The target is a DUF192 domain-containing protein from Alphaproteobacteria.

Target sequence: MPYVPLYVSSGNQRHRFDVQVADTPARQAIGLMFRRELAPSRGMLFDFSPGRVVRMWMKNTLVPLDMVFTDRGGHILWIEDMAEPGSLVPRGPSVPVFAVLELVGGTCSRLGIRVGDKLSHDLFKLAPVHPEASVREN

Starting nanobody, numbered sequentially along its chain: QVQLQESGGGLVEAGGSLRLSCLGSGLFSRFEAVGWFRQAPGKEREFVASIIEAFGETNYADSVKGRFTISRDNAKNTVYLQMSSLKPEDTAVYYCAGYKAYYDDVWGQGTQVTVSS

Predicted starting complex, target first:
Amino acid sequence: MPYVPLYVSSGNQRHRFDVQVADTPARQAIGLMFRRELAPSRGMLFDFSPGRVVRMWMKNTLVPLDMVFTDRGGHILWIEDMAEPGSLVPRGPSVPVFAVLELVGGTCSRLGIRVGDKLSHDLFKLAPVHPEASVREN
Amino acid sequence: QVQLQESGGGLVEAGGSLRLSCLGSGLFSRFEAVGWFRQAPGKEREFVASIIEAFGETNYADSVKGRFTISRDNAKNTVYLQMSSLKPEDTAVYYCAGYKAYYDDVWGQGTQVTVSS
Repeated sequence: MPYVPLYVSSGNQRHRFDVQVADTPARQAIGLMFRRELAPSRGMLFDFSPGRVVRMWMKNTLVPLDMVFTDRGGHILWIEDMAEPGSLVPRGPSVPVFAVLELVGGTCSRLGIRVGDKLSHDLFKLAPVHPEASVREN
Repeated sequence: QVQLQESGGGLVEAGGSLRLSCLGSGLFSRFEAVGWFRQAPGKEREFVASIIEAFGETNYADSVKGRFTISRDNAKNTVYLQMSSLKPEDTAVYYCAGYKAYYDDVWGQGTQVTVSS
């Protein structure tokens, strides 16, 4: 499954991640289960459009994760920092969310990513960050 | 009532090879993910390898990379763990576990692998 770019805008900085998208019930249920390694610049974007209350957990998850919950526009509503591997404690806000971004645990603290920051990705109907195959007419 | 059944364990000389099998039945003939785990006497159970159908991914613990290979035979609904270059520290009970959405995880009963020096 391919990785696609996602950006997080935080203050005057824009951070790039390469994510797989969990856009089917099967992919959403498994998420990052059974993954031994997750590179610091990689993650998973869960597509919960058009929105619902979600609970995320760390079942069968072998590495710590940050969980970033967003609204329809990609604005961060809630961050679960450093969720513990294997924890069955359900995490998430009591309001509907449109998407969840999972990153290597500690990434949000390290990069200063906070509630109110914004994700940029086609899921939120933003312009593509890397227009692939920009054909050169020369 | 769903069961996973491991097979293929046994006694083998260091440097040898074994192939473990994990066969599911009923609702669990098709898992979204299958993992192999092992537990040596007096140690915690540890991850060995996984195959993740929904993403087309395989993963390995560092201690087995390059020596073990996980694979799936879709026609037989069987997941294999091919173990090569076996070492005495690979001695353990090996378990397969299947994940399927909306169901509790399913674990096999385990198969003993003993690597003699």

Every structure and outcome here is a computer prediction, with nothing measured in the lab.

## Design 1: Y99->R

With Y99->R in the binder's CDR3, predicted binding is much weaker. The tyrosine hydrogen-bonds to the backbone of target A29 and lies against A29, I30, M33 and F34. The arginine variant has no reliable docked arrangement, probably because a flexible, charged chain is a poor substitute for a ring on this nonpolar patch.

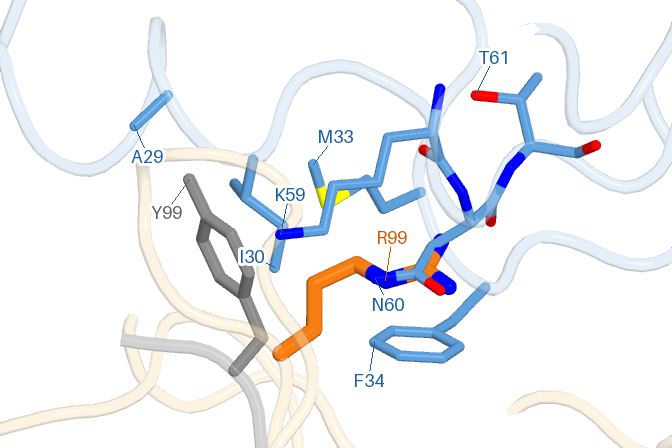
Y99->R overlaid on the earlier pose near target A29, I30, M33 and F34, with the old side chain gray, the new one orange and target residues blue. The close-ups each come from a single predicted structure, whose polar contacts are dashed; only those that persist from model to model count as bonds in the text.

## Design 2: N59->R

The CDR2 swap N59->R sends computed binding sharply down. The asparagine hydrogen-bonds to the backbone of target F34 and rests against R35. Arginine leaves the placement uncertain, plausibly because it brings extra length and positive charge beside target R35 and R36.

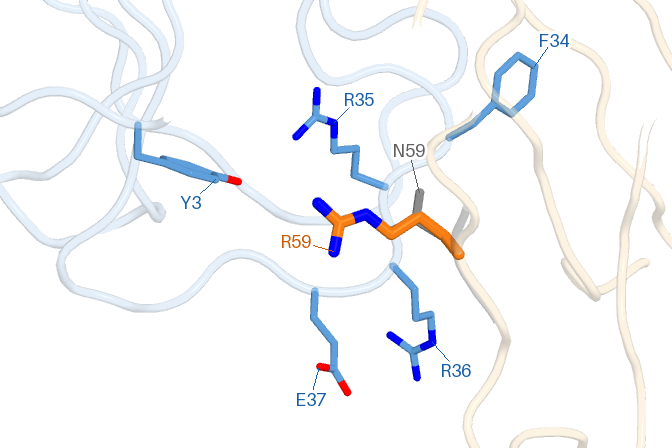
N59->R overlaid on the earlier pose, beside target F34, R35, R36 and E37.

## Design 3: I52->A and F55->L

Pairing I52->A with F55->L in CDR2 makes a far poorer predicted binder. Binder I52 covers target I30 and F34, while binder F55 touches M1, Q20, R27, I30 and M44 and forms a backbone hydrogen bond with M1. The variant cannot be placed with confidence. Both swaps remove hydrophobic surface, but their effects cannot be separated.

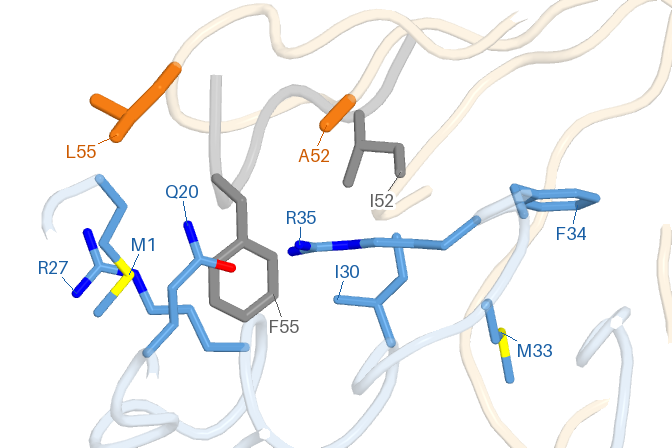
I52->A and F55->L overlaid on the earlier pose, with target M1, Q20, R27, I30 and F34.

## Design 4: S50->M

S50->M, in CDR2, comes out far behind in the prediction. The serine sits against target F34 and hydrogen-bonds to its backbone. Methionine has no hydroxyl and needs more room, either of which could explain why no convincing complex emerges.

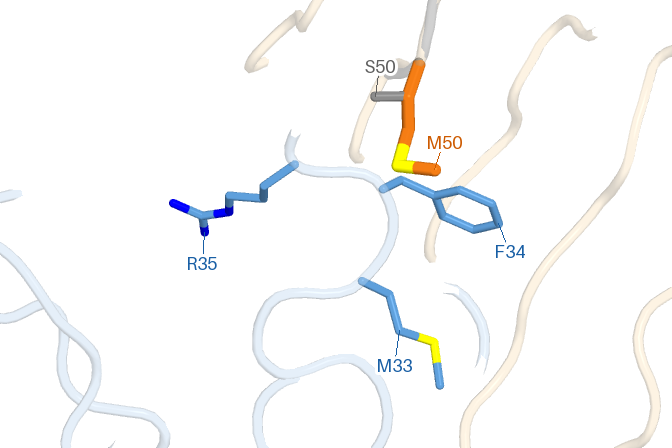
S50->M overlaid on the earlier pose, next to target M33, F34 and R35.

## Design 5: Y99->F, A101->L and Y103->H

With Y99->F, A101->L and Y103->H together in CDR3, predicted binding is greatly reduced. Phenylalanine keeps the ring but cannot make the tyrosine's hydrogen bond to target A29. Binder A101 and Y103 only graze target A29 and K59, respectively. No dependable pose results, and the loss cannot be assigned to one swap.

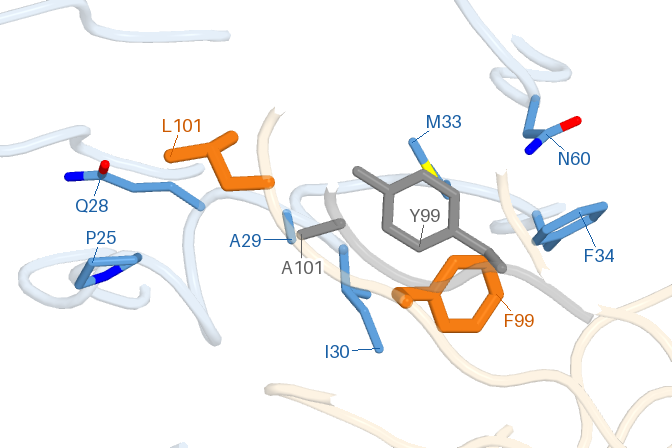
Y99->F and A101->L near target P25, A29, I30, M33 and F34.

## Design 6: G56->R

G56->R in CDR2 gives a better predicted binder and becomes the current lead. Neither residue makes lasting contact with the target, and neighboring binder F55 loses its contact with target I30. The contacts do not explain the gain, though replacing glycine may alter the loop's preferred shape.

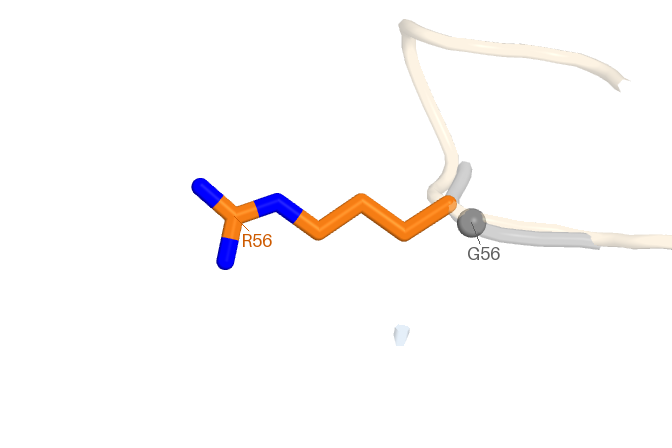
G56->R, with no target residue close enough to be drawn.

## Design 7: F31->L

Adding F31->L in CDR1 leaves predicted binding essentially unchanged. Neither side chain engages the target steadily, so the ring appears dispensable. The current lead keeps F31.

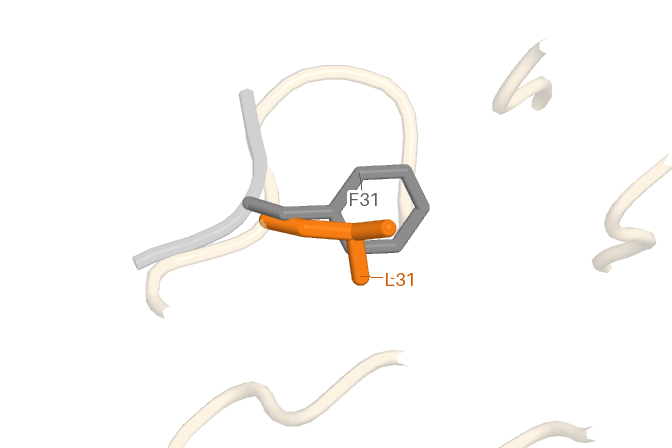
F31->L, with no target residue within drawing range.

## Design 8: D105->E

After D105->E in CDR3, computed binding goes down steeply. The aspartate forms a salt bridge with target K59 and a hydrogen bond with target N60. Glutamate keeps the charge, yet the docking becomes unreliable, suggesting that the reach of this side chain matters.

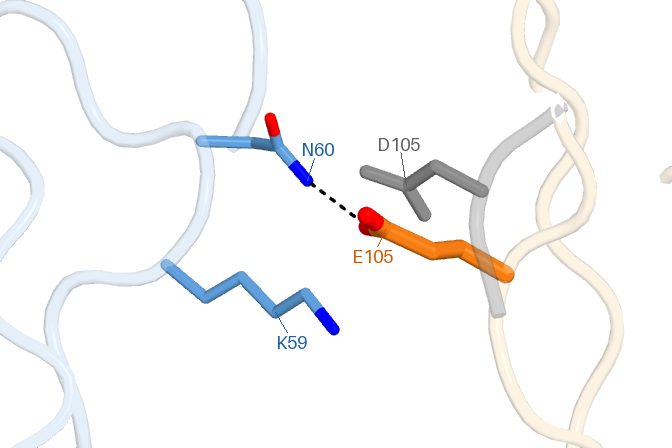
D105->E beside target K59 and N60.

## Design 9: R30->S, A33->I and T58->I

Combining R30->S and A33->I in CDR1 with T58->I in CDR2 comes out about level in the prediction. Binder positions 30 and 58 make no sustained target contact before or after. Binder A33 touches only target F34 in the current lead, whereas isoleucine also reaches I30 and M33.

Binder I52 trades target I30 for R35, and binder F55 regains I30. However, binder A54 leaves target A26, and binder Y99 loses its hydrogen bond to A29. These gains and losses may cancel, and the current lead stays.

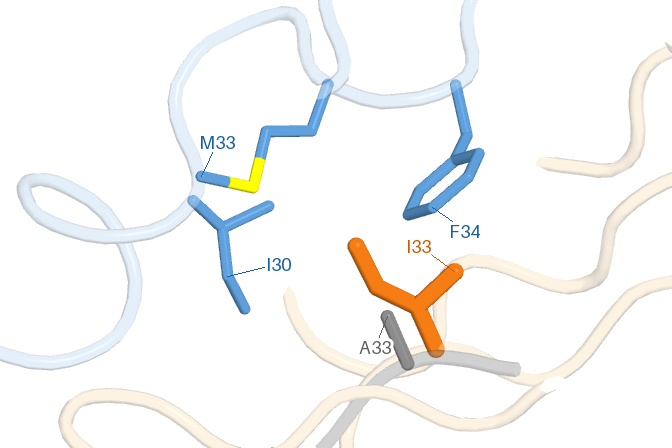
A33->I against target I30, M33 and F34.

## Design 10: A33->W, S50->N and D105->T

Predicted binding is far weaker with A33->W, S50->N and D105->T, one swap in each CDR. Despite its size, the tryptophan contacts only target F34. The asparagine keeps the hydrogen bond to that residue's backbone but loses the packing, and the threonine holds neither target K59 nor N60.

Binder framework residues F37 and F47 also lose target F34 and L62, respectively, and binder A54 loses A26. Crowding around F34 and the missing salt bridge are both plausible causes.

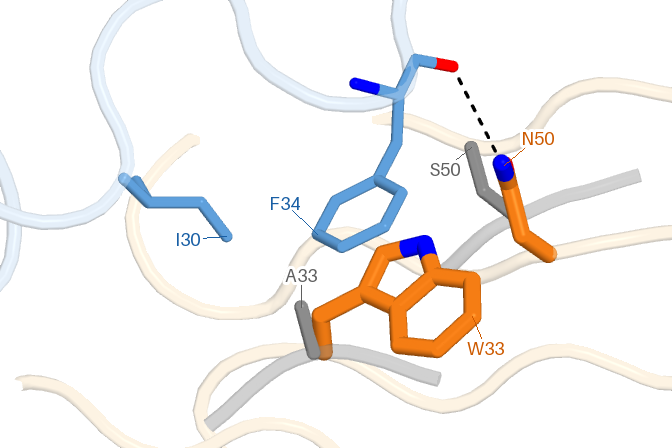
A33->W and S50->N near target I30 and F34.

## Design 11: I52->F

I52->F in CDR2 falls far behind the current lead in the prediction. The isoleucine rests on target I30, while the phenylalanine variant finds no trustworthy pose. Both are hydrophobic, so the likely difficulty is fitting a broad, rigid ring into this space.

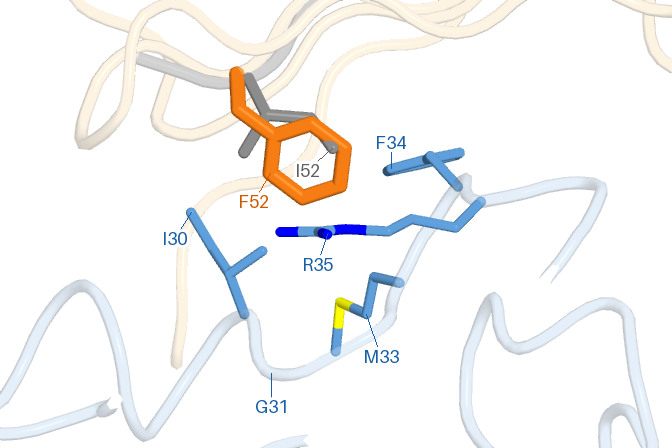
I52->F overlaid on the earlier pose, near target I30, M33, F34 and R35.

## Design 12: S50->D

With S50->D in CDR2, predicted binding is heavily reduced. Serine's packing and hydrogen bond at target F34 give way to an uncertain complex, and burying a charge there is probably costly. Methionine, asparagine and aspartate are all larger than serine, so limited room could be a shared problem, although asparagine comes with other swaps.

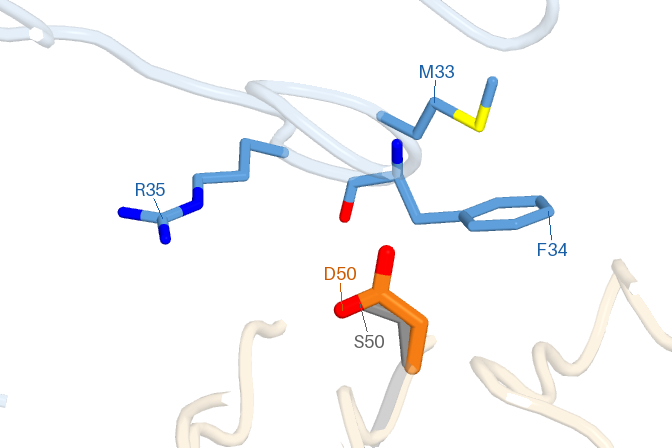
S50->D overlaid on the earlier pose, beside target M33, F34 and R35.

## Design 13: E32->Y and A33->I

The CDR1 pair E32->Y and A33->I produces a much poorer predicted binder. In the current lead, binder E32 touches target I30 and binder A33 touches F34, but the variant has no well-defined placement. Since isoleucine is tolerated in design 9, the bulky tyrosine is the likelier cause.

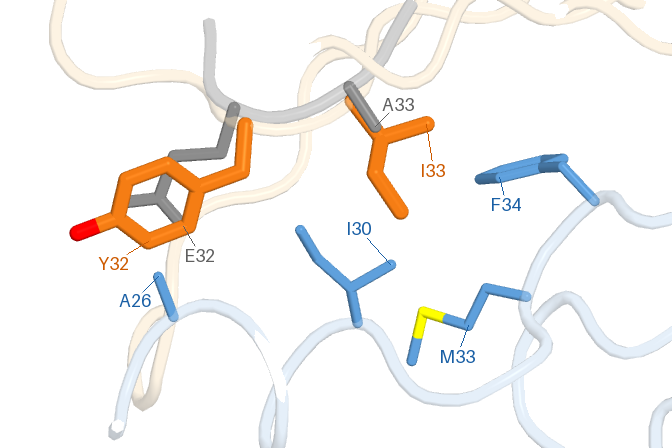
E32->Y and A33->I near target A26, I30, M33 and F34.

## Design 14: E32->D and A33->I

With E32->D and A33->I in CDR1, computed binding goes up, and both swaps enter the current lead. The aspartate keeps the contact with target I30, and the isoleucine spans target I30, M33 and F34. Binder I52 moves from target I30 to R35, binder F55 regains I30, and binder N59 adds a hydrogen bond to the backbone of R36. Binder A54 stops packing against target A26 and R27.

Only position 32 differs from design 13, so the prediction clearly prefers aspartate to tyrosine there, perhaps for its size or charge. The gain over the previous lead belongs to the pair.

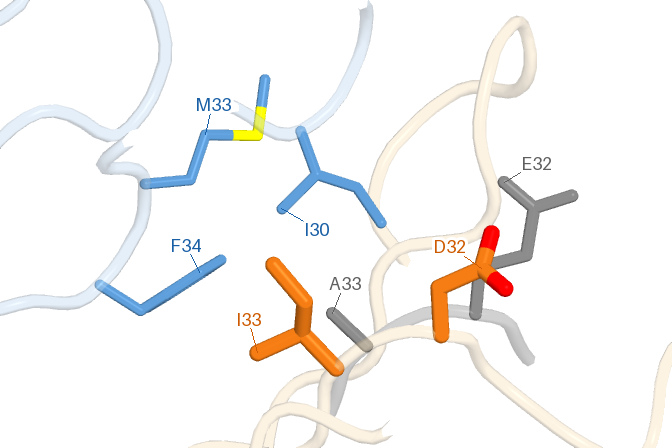
E32->D and A33->I beside target I30, M33 and F34.

## Design 15: R30->S, F31->L and T58->I

Predicted binding is improved by R30->S and F31->L in CDR1 together with T58->I in CDR2, and all three are kept. The old threonine only brushes target E37, and the other two positions have no persistent contact. None of the new side chains holds the target, so the contacts leave the gain unexplained. Each swap also appears in design 7 or 9 with no net benefit, suggesting that context matters.

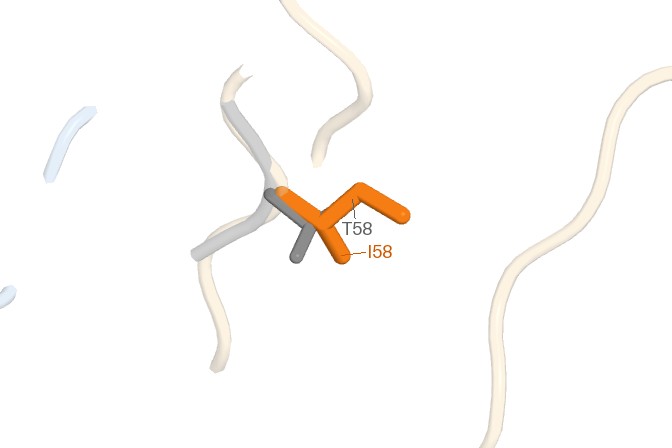
T58->I, with no target residue near enough to be shown.

## The final design

Design 15 is the best overall, with a confidently modelled interface and far stronger predicted binding than the start. It carries R30->S, F31->L, E32->D, A33->I, G56->R and T58->I.

Final sequence: QVQLQESGGGLVEAGGSLRLSCLGSGLFSSLDIVGWFRQAPGKEREFVASIIEAFREINYADSVKGRFTISRDNAKNTVYLQMSSLKPEDTAVYYCAGYKAYYDDVWGQGTQVTVSS

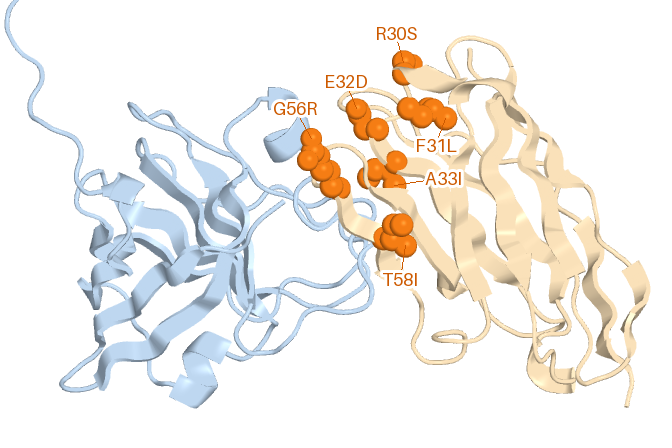
The whole final complex, with the target pale blue, the binder pale orange and side chains that differ from the start as orange spheres.

## What this target wants

The predictions favor close-fitting nonpolar cover for target I30, M33 and F34, supplied by binder I33 and Y99 and framework F37 and F47. Binder F55 spreads its ring over a neighboring patch that includes target M1, A22 and M44, while binder I52 and N59 lie against target R35. In CDR3, binder A101 and Y102 meet the helix at target P25, A26 and A29.

The favored polar side chains are short: binder S50 bonding to the backbone of target F34, binder D105 bonding to target N60, and binder D32 beside target I30. Farther out, binder E57 hydrogen-bonds to target Q20, and binder K65 forms a salt bridge with target E37.

The predictions argue against enlarging binder S50, lengthening D105, placing arginine at 59 or 99, or putting an aromatic ring at 32 or 52. Shrinking I52 and F55 together also fares badly. Binder positions 30, 31, 56 and 58 lack steady target contact and offer the most freedom, though the predicted gains there have no clear structural explanation.